Side-chain preferences of a minibinder against L-2-amino-thiazoline-4-carboxylic acid hydrolase

The surface covered by the binder comprises a lysine-rich helical region, a stretch of strand bearing hydrophobic side chains, and a loop that presents a proline beside a glutamate. It belongs to a bacterial L-2-amino-thiazoline-4-carboxylic acid hydrolase, and the binder is a three-helix protein of 68 residues. All structures and effects described here come from computational prediction, not measurement, and real binding may differ.

Target sequence: MVEEQVSGEKAVENVLIMAERLAFLHYAFAKTLEDALPKETAETLIRSAIEKYGQLAAESVMENLKQQGLKPTLKNFKYGKDLPSMGWKFVPMEMPADKPEGKISKITYCPMAEAWKKLGPDGVRLGKRYCQIDQEKYKAYGKGYKCFHDRNTMDGDDCCVIRVELNGQEEREK

Starting binder sequence: SLEEEAKSLYGQYDYYLDKIDDAREEGASEEEIKRLQSELAAFLPQLYKFQPRAYELGKSEIAEQYYN

A model of the two together, with the target as the first chain:
């Protein structure tokens, strides 16, 4: 089978295109709901949709890990083939010494956020609702995993900071 | 090589995390969990020094592979 080689630059470009289209699709659904329904009802449905989307993402990751014979631990999440992050820009960050098990990521470029900014203030506001997927997927992935957006460009910050912790593991064993 | 260093450092990182996960599965005390967490925390500075080095040398794909 002859398959054309795809350069790393072209692969990144393709991911960025798909990320923009995903961002626009979210906006289209969110905006349609907001325009058709009372604001509080639209917000509830948007949140419920992202919750379900996060659950589906986590289920896909866990199934992929199971096929590899890997446990669904926090360290193994990256092996489960979540959404590709080619084209995002990350800067390493350190966990606090008293919470060494988690992970924390500083993101200085998010193509989905850039797509929402192009759509104006409504794009930023509704796009932020998508960001909740991170909380929902880690919540569905493992008991006691909690995800926080300590900083978010959709709030006007200069970068995103996403922190995942193992909170409540001890409490859940009661 | 940088790749060998990454494999070694992330292998050690995985080892410390696996010890903690296994201890929890076996019902280890909170005190034992905290002790294992301290071992991980003592290791992490080595990993943290590596991550910017890979990035500065244009090997960010190595760091991204193991970080994310």
């Amino acid at each position: 089978m002859v398959e054309e080689q795809v350069s790393g630059e072209k692969a990144v470009e393709n991911v960025l295109i798909m990320a923009e289209r995903l961002a626009f699709l979210h906006y289209a659904f969110a905006k349609t709901l907001e325009d058709a329904l009372p604001k509080e009802t639209a917000e509830t449905l948007i949140r419920s949709a992202i919750e379900k989307y996060g659950q589906l993402a986590a289920e896909s990751v866990m199934e992929n890990l199971k096929q590899q014979g890997l446990k669904p631990t926090l360290k193994n999440f990256k092996y489960g083939k979540d959404l590709p992050s080619m084209g995002w820009k990350f800067v390493p960050m350190e966990m606090p010494a008293d919470k060494p098990e988690g992970k924390i990521s500083k993101i200085t470029y998010c193509p989905m956020a850039e797509a929402w900014k192009k759509l104006g203030p409504d794009g930023v506001r509704l796009g932020k609702r998508y960001c909740q997927i991170d909380q929902e997927k880690y919540k569905a992935y493992g008991k006691g995993y909690k995800c926080f957006h300590d900083r978010n460009t959709m709030d006007g910050d200069d970068c995103c900071v996403i922190r995942v912790e193992l909170n409540g593991q001890e409490e859940r064993e009661k | 090589s940088l790749e060998e260093e990454a494999k070694s450092l992330y292998g050690q990182y995985d080892y410390y995390l696996d010890k903690i996960d296994d201890a929890r599965e076996e019902g280890a005390s909170e005190e034992e969990i905290k002790r294992l967490q301290s071992e991980l925390a003592a290791f992490l500075p080595q990993l943290y020094k590596f991550q910017p080095r890979a990035y500065e040398l244009g090997k960010s794909e190595i760091a991204e592979q193991y970080y994310n």

The binder's first helix lies against target Lys71, Lys75 and Glu101, its second runs from Pro100 toward Pro92, and its third also reaches Pro92. Throughout, residues numbered up to 68 are the binder's and higher numbers are the target's. Each mutant is built on and compared with the current lead, initially the starting design.

The first mutant, Glu64Gln, alters a third-helix residue with no steady target contact. The predicted verdict is essentially unchanged binding, and the starting design remains the lead. Gln64 likewise finds no lasting partner, which probably explains why losing the charge matters little, although some contacts shift elsewhere.

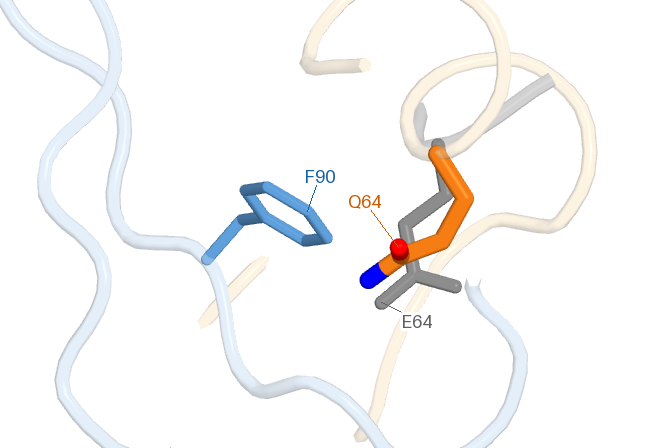
Glu64Gln near target Phe90, with the old side chain in gray, the new one in orange and target residues in blue. Throughout, dashed lines are the polar contacts of just the one model drawn; the description keeps to bonds found in a majority of the models.

Leu40Asn/Ala41Gln changes two second-helix residues that rest on target Pro100, with Leu40 also touching Glu101. The pair is expected to weaken binding greatly, and no reliable pose emerges. A proline ring offers a nonpolar surface, which polar amides probably cover less well than leucine and alanine.

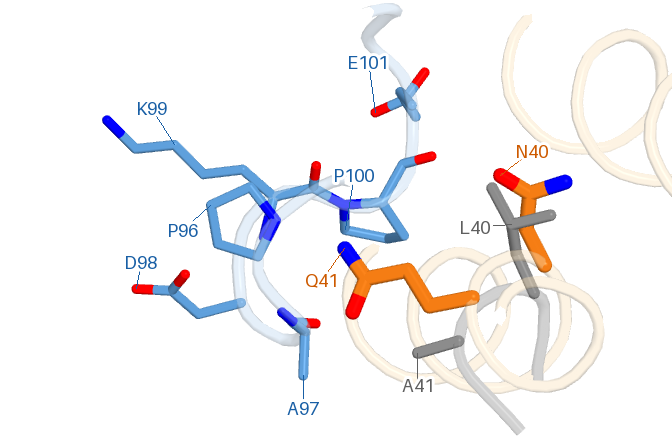
Leu40Asn/Ala41Gln beside the target loop from Pro96 to Glu101.

In Leu17Phe/Glu25Pro/Tyr48Ala/Tyr67Lys, the original leucine lies against target Lys75 and Glu101, and the glutamate forms a salt bridge with Lys71. Tyr48 contacts Glu94 and hydrogen-bonds to the Met95 backbone, while Tyr67 touches Pro92. Introduced together, these substitutions severely impair predicted binding. The model cannot place the mutant with confidence, plausibly because all three helices have their contacts disturbed.

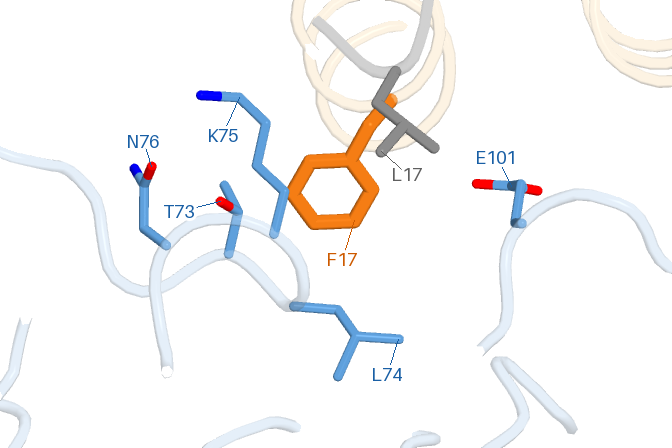
Leu17Phe near target Thr73, Lys75 and Glu101.

Asp18Gly/Ile20Leu/Gln37Asn/Leu44Phe replaces the salt-bridge partner of target Lys75 and three residues around the loop. Ile20 leans on Glu101, Gln37 hydrogen-bonds to it, and both Gln37 and Leu44 touch Pro100. The combination sharply compromises computed affinity, leaving the pose uncertain. Glycine loses the charge and favors helices poorly, and asparagine may be too short to reach Glu101, but their effects cannot be separated.

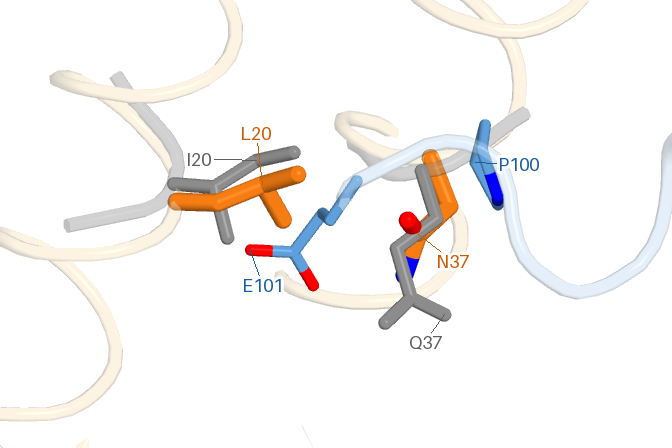
Gln37Asn and Ile20Leu near target Pro100 and Glu101.

Glu31Ala/Gln51Asn/Pro52Ala/Tyr55Ile lies wholly in the second helix. Gln51 contacts target Pro92, Tyr55 only grazes Phe90, and the other two have no steady partner. This mutant is probably a better binder according to the model, and it becomes the current lead. Ile55 now sits on Pro92, whereas Asn51 and both alanines make no stable contact, and Leu17 loses touch with Glu101. A branched aliphatic side chain may suit the proline ring, and removing Pro52 may steady the helix, although no substitution can be credited alone.

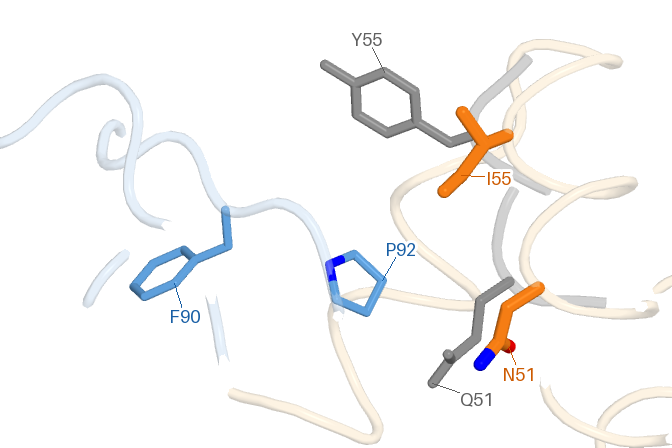
Tyr55Ile and Gln51Asn near target Phe90 and Pro92.

The next variant assessed is Ile20Leu/Arg24Pro/Leu40Glu/Glu64Met. Ile20 and Leu40 flank target Glu101, with Leu40 also on Pro100; Arg24 forms a salt bridge to Glu101, and Glu64 brushes Phe90. Predicted binding is far weaker than that of the current lead, with no dependable pose. Removing a positive partner of Glu101 while adding a nearby negative charge is a likely cause, and proline may also distort the first helix.

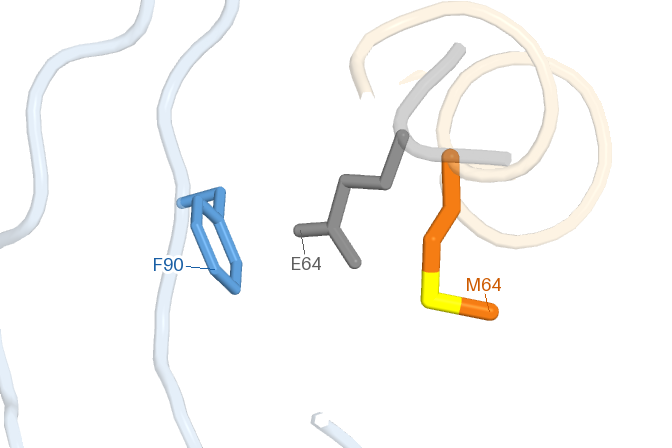
Glu64Met near target Phe90.

Glu25Tyr replaces the first-helix glutamate that pairs with target Lys71. The computed verdict is roughly unchanged binding, and the substitution is not retained. Tyr25 has no steady contact, while Leu17 regains Glu101 and Ile55 reaches Val91. The salt bridge appears dispensable, perhaps because it lies at the edge of the interface, where water competes for both charges.

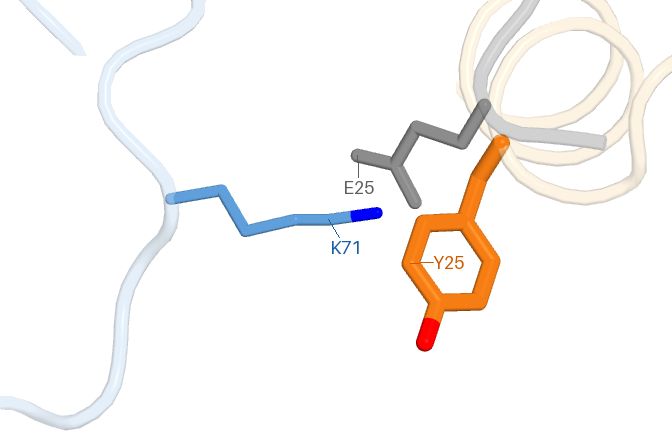
Glu25Tyr near target Lys71.

Tyr13Gln/Tyr67Met exchanges a first-helix tyrosine that hardly touches target Gly102 and a third-helix tyrosine that rests on Pro92 and Lys103. It is expected to improve binding, and both substitutions are carried forward. Gln13 makes no lasting contact, but Met67 spreads across Phe90, Val91, Pro92 and Ser105, and Leu17 again meets Glu101. Flexible methionine may follow this largely nonpolar strand surface better than a rigid ring, though Gln13 could also contribute.

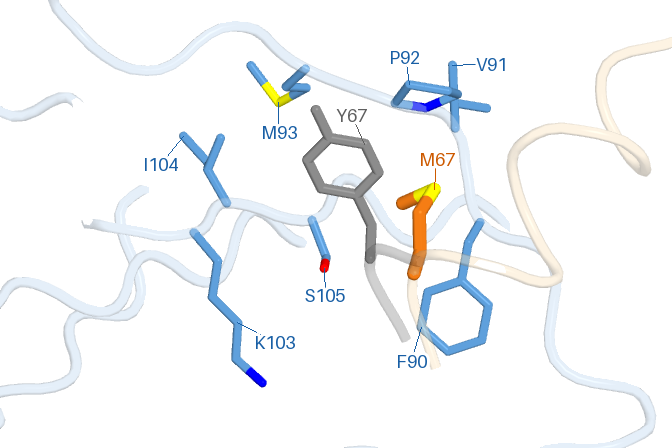
Tyr67Met beside target Phe90, Val91, Pro92, Lys103 and Ser105.

In Leu17Gly/Asp21Lys/Leu44Asn/Tyr66Phe, Leu17 initially touches target Lys75 and Glu101, Asp21 lies on Thr73 near the like charge of Glu101, Leu44 covers Pro100, and Tyr66 skims Lys78. In this binder the set drastically impairs modelled binding, and no convincing complex forms. Lysine might relieve the repulsion from Glu101, but any such benefit is probably outweighed by the loss of both leucines.

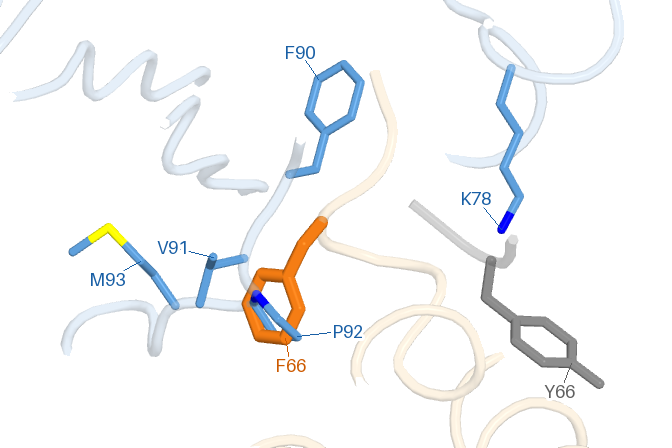
Tyr66Phe near target Lys78 and the segment from Phe90 to Met93.

Leu44Tyr alone changes the second-helix leucine lying on target Pro100. The substitution lowers predicted affinity and is set aside. Tyr44 still touches Pro100 and adds a hydrogen bond to its backbone, and Gln37 also reaches the proline, but Ala41 loses it and Met67 loses Ser105. The larger ring seems to shift the binder, at a cost that the new hydrogen bond does not repay.

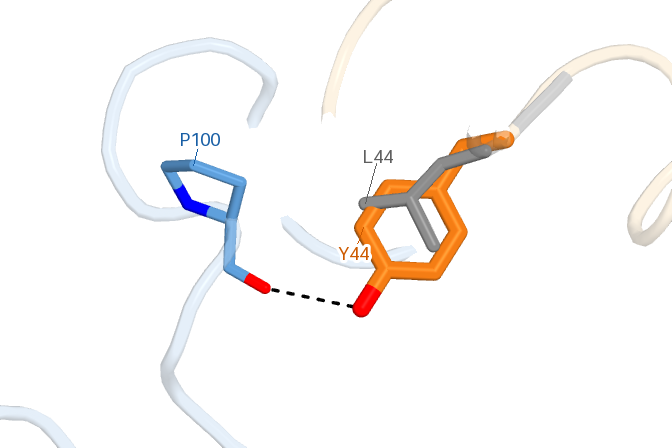
Leu44Tyr at target Pro100.

Leu17Asp/Gln37Val/Ala41Leu/Asn51Phe alters the leucine between target Lys75 and Glu101, the glutamine hydrogen-bonded to Glu101, the alanine on Pro100, and Asn51, which touches Pro92 in the current lead. The model marks it as probably a much worse binder and cannot settle on a pose. Aspartate may repel Glu101, valine cannot supply the side-chain hydrogen bond, and the larger residues may crowd the prolines.

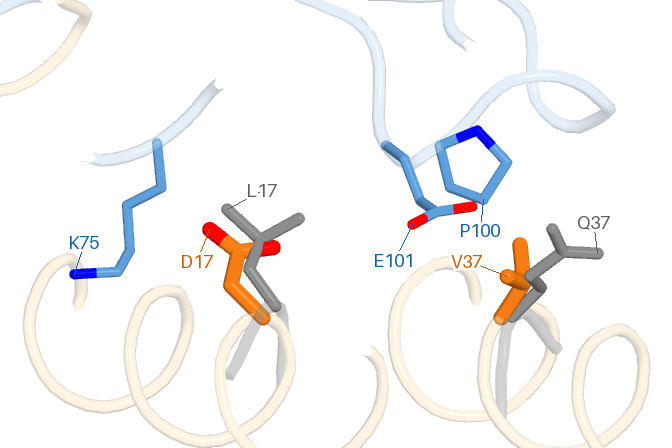
Leu17Asp and Gln37Val near target Lys75, Pro100 and Glu101.

Glu64Gln is now assessed in a background where Glu64 lies against target Phe90 and hydrogen-bonds to its backbone. Its predicted binding is stronger than that of the current lead, which it replaces. Gln64 keeps these contacts and adds a hydrogen bond to the Trp88 backbone. An amide can both donate and accept hydrogen bonds, which suits exposed backbone better than a carboxylate. The same substitution was neutral earlier, presumably because position 64 did not yet engage the strand.

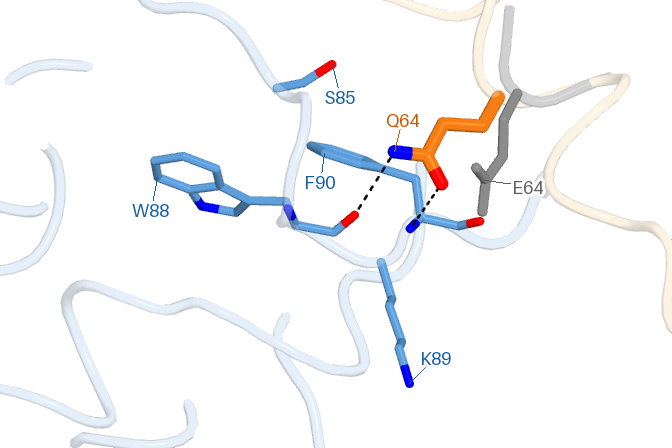
Glu64Gln near target Ser85, Trp88, Lys89 and Phe90.

Leu44Phe/Tyr48Leu changes the leucine on target Pro100 and the tyrosine that contacts Glu94 and the Met95 backbone. The predicted verdict is greatly reduced binding, without a trustworthy pose. Leucine cannot reproduce the tyrosine's hydrogen bond, and a ring at position 44 may fit poorly, as Leu44Tyr suggests.

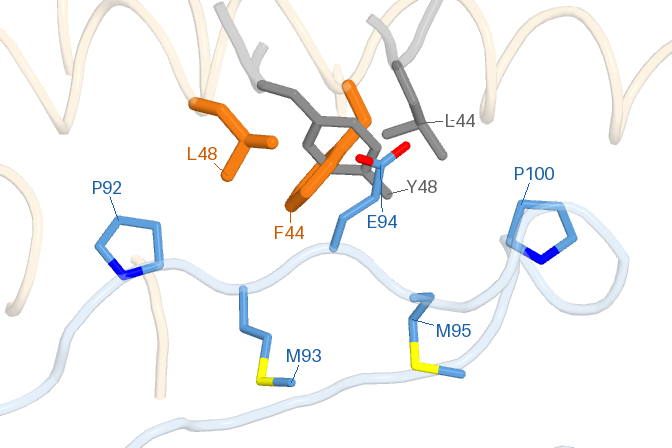
Tyr48Leu and Leu44Phe near target Pro92 to Met95 and Pro100.

Arg24Lys replaces the first-helix arginine paired with target Glu101. It is expected to leave binding about as it is, so the lead keeps arginine. Lys24 forms the same salt bridge, suggesting that either long, positive side chain can serve here.

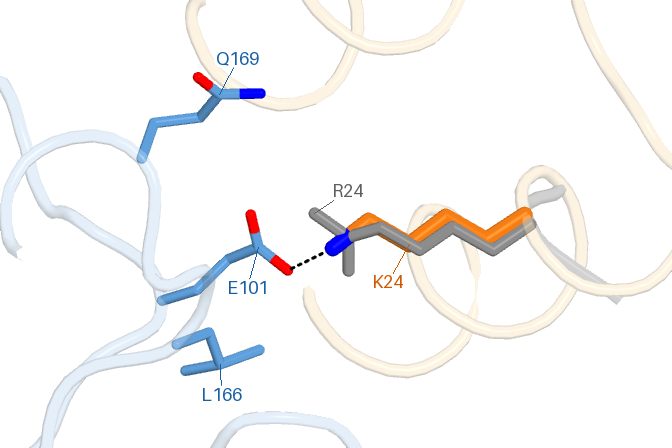
Arg24Lys near target Glu101, Leu166 and Gln169.

Ile20Glu/Met67Tyr exchanges the isoleucine against target Glu101 and the methionine spanning Phe90, Val91, Pro92 and Ser105. Together they strongly impair predicted binding, and the binder has no well-defined placement. Since earlier leads accommodate Tyr67, repulsion between Glu20 and Glu101 is the likelier cause, although the loss of methionine may add to it.

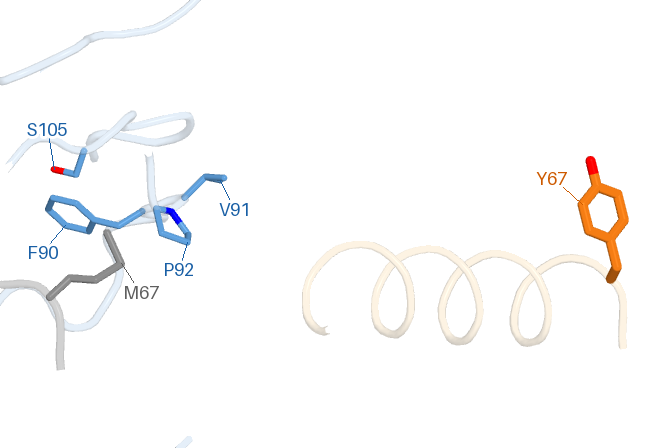
Met67Tyr near target Phe90, Val91, Pro92 and Ser105.

Asp18Phe/Tyr48Phe alters the aspartate that touches and pairs with target Lys75, and the tyrosine at Glu94 and Met95. The double substitution heavily compromises computed affinity and yields no reliable complex. Phenylalanine can supply neither the salt bridge nor the hydroxyl's hydrogen bond, and either loss could be responsible.

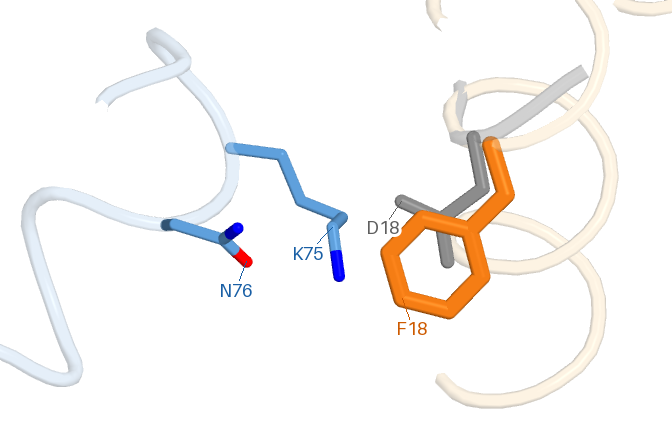
Asp18Phe near target Lys75 and Asn76.

Glu30Tyr changes a second-helix residue with no steady target contact. The prediction is nonetheless a far worse binder with an uncertain pose, and the lead is unchanged. The contacts do not explain this result.

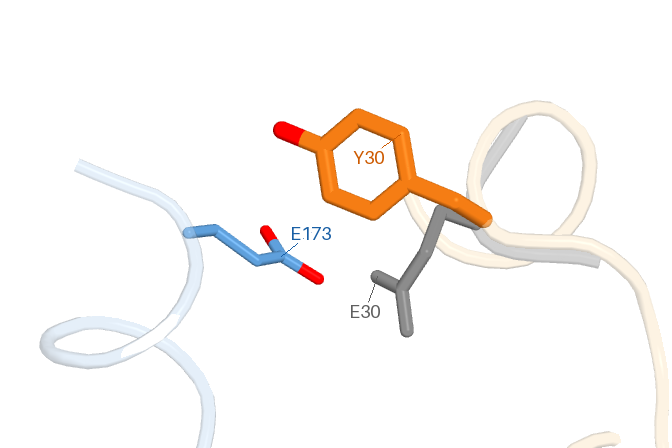
Glu30Tyr shown with target Glu173.

The best design overall carries Tyr13Gln/Glu31Ala/Gln51Asn/Pro52Ala/Tyr55Ile/Glu64Gln/Tyr67Met. It is predicted to bind far better than the starting design, and its interface is modelled with confidence.

Final binder sequence: SLEEEAKSLYGQQDYYLDKIDDAREEGASEAEIKRLQSELAAFLPQLYKFNARAIELGKSEIAQQYMN

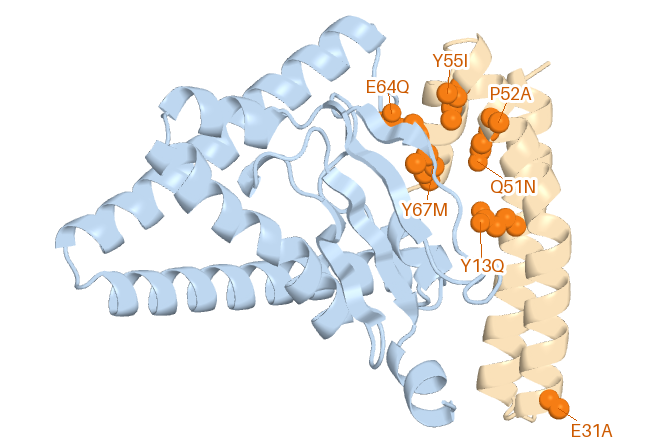
The final complex, with the target in pale blue, the binder in pale orange and the side chains that differ from the start as orange spheres.

Against the target strand from Phe90 to Pro92, the predictions favor aliphatic or flexible nonpolar side chains, as in Ile55 and Met67, with Gln64 hydrogen-bonding to the backbone of Trp88 and Phe90. At Pro100 they favor keeping Leu40, Ala41 and Leu44. Glu101 is best served by nonpolar packing from Leu17, Ile20 and Leu40, a hydrogen bond from Gln37, and arginine or lysine at position 24. Asp18 at Lys75 and Tyr48 at the Met95 backbone also seem worth preserving, whereas the salt bridge to Lys71 appears optional.

The predictions disfavor tyrosine at position 44 and, unexpectedly, at position 30. They also argue against additional acidic residues around Glu101, polar or bulky replacements over Pro100, and new prolines or glycines in the first helix, although that evidence comes largely from mutants carrying several substitutions at once.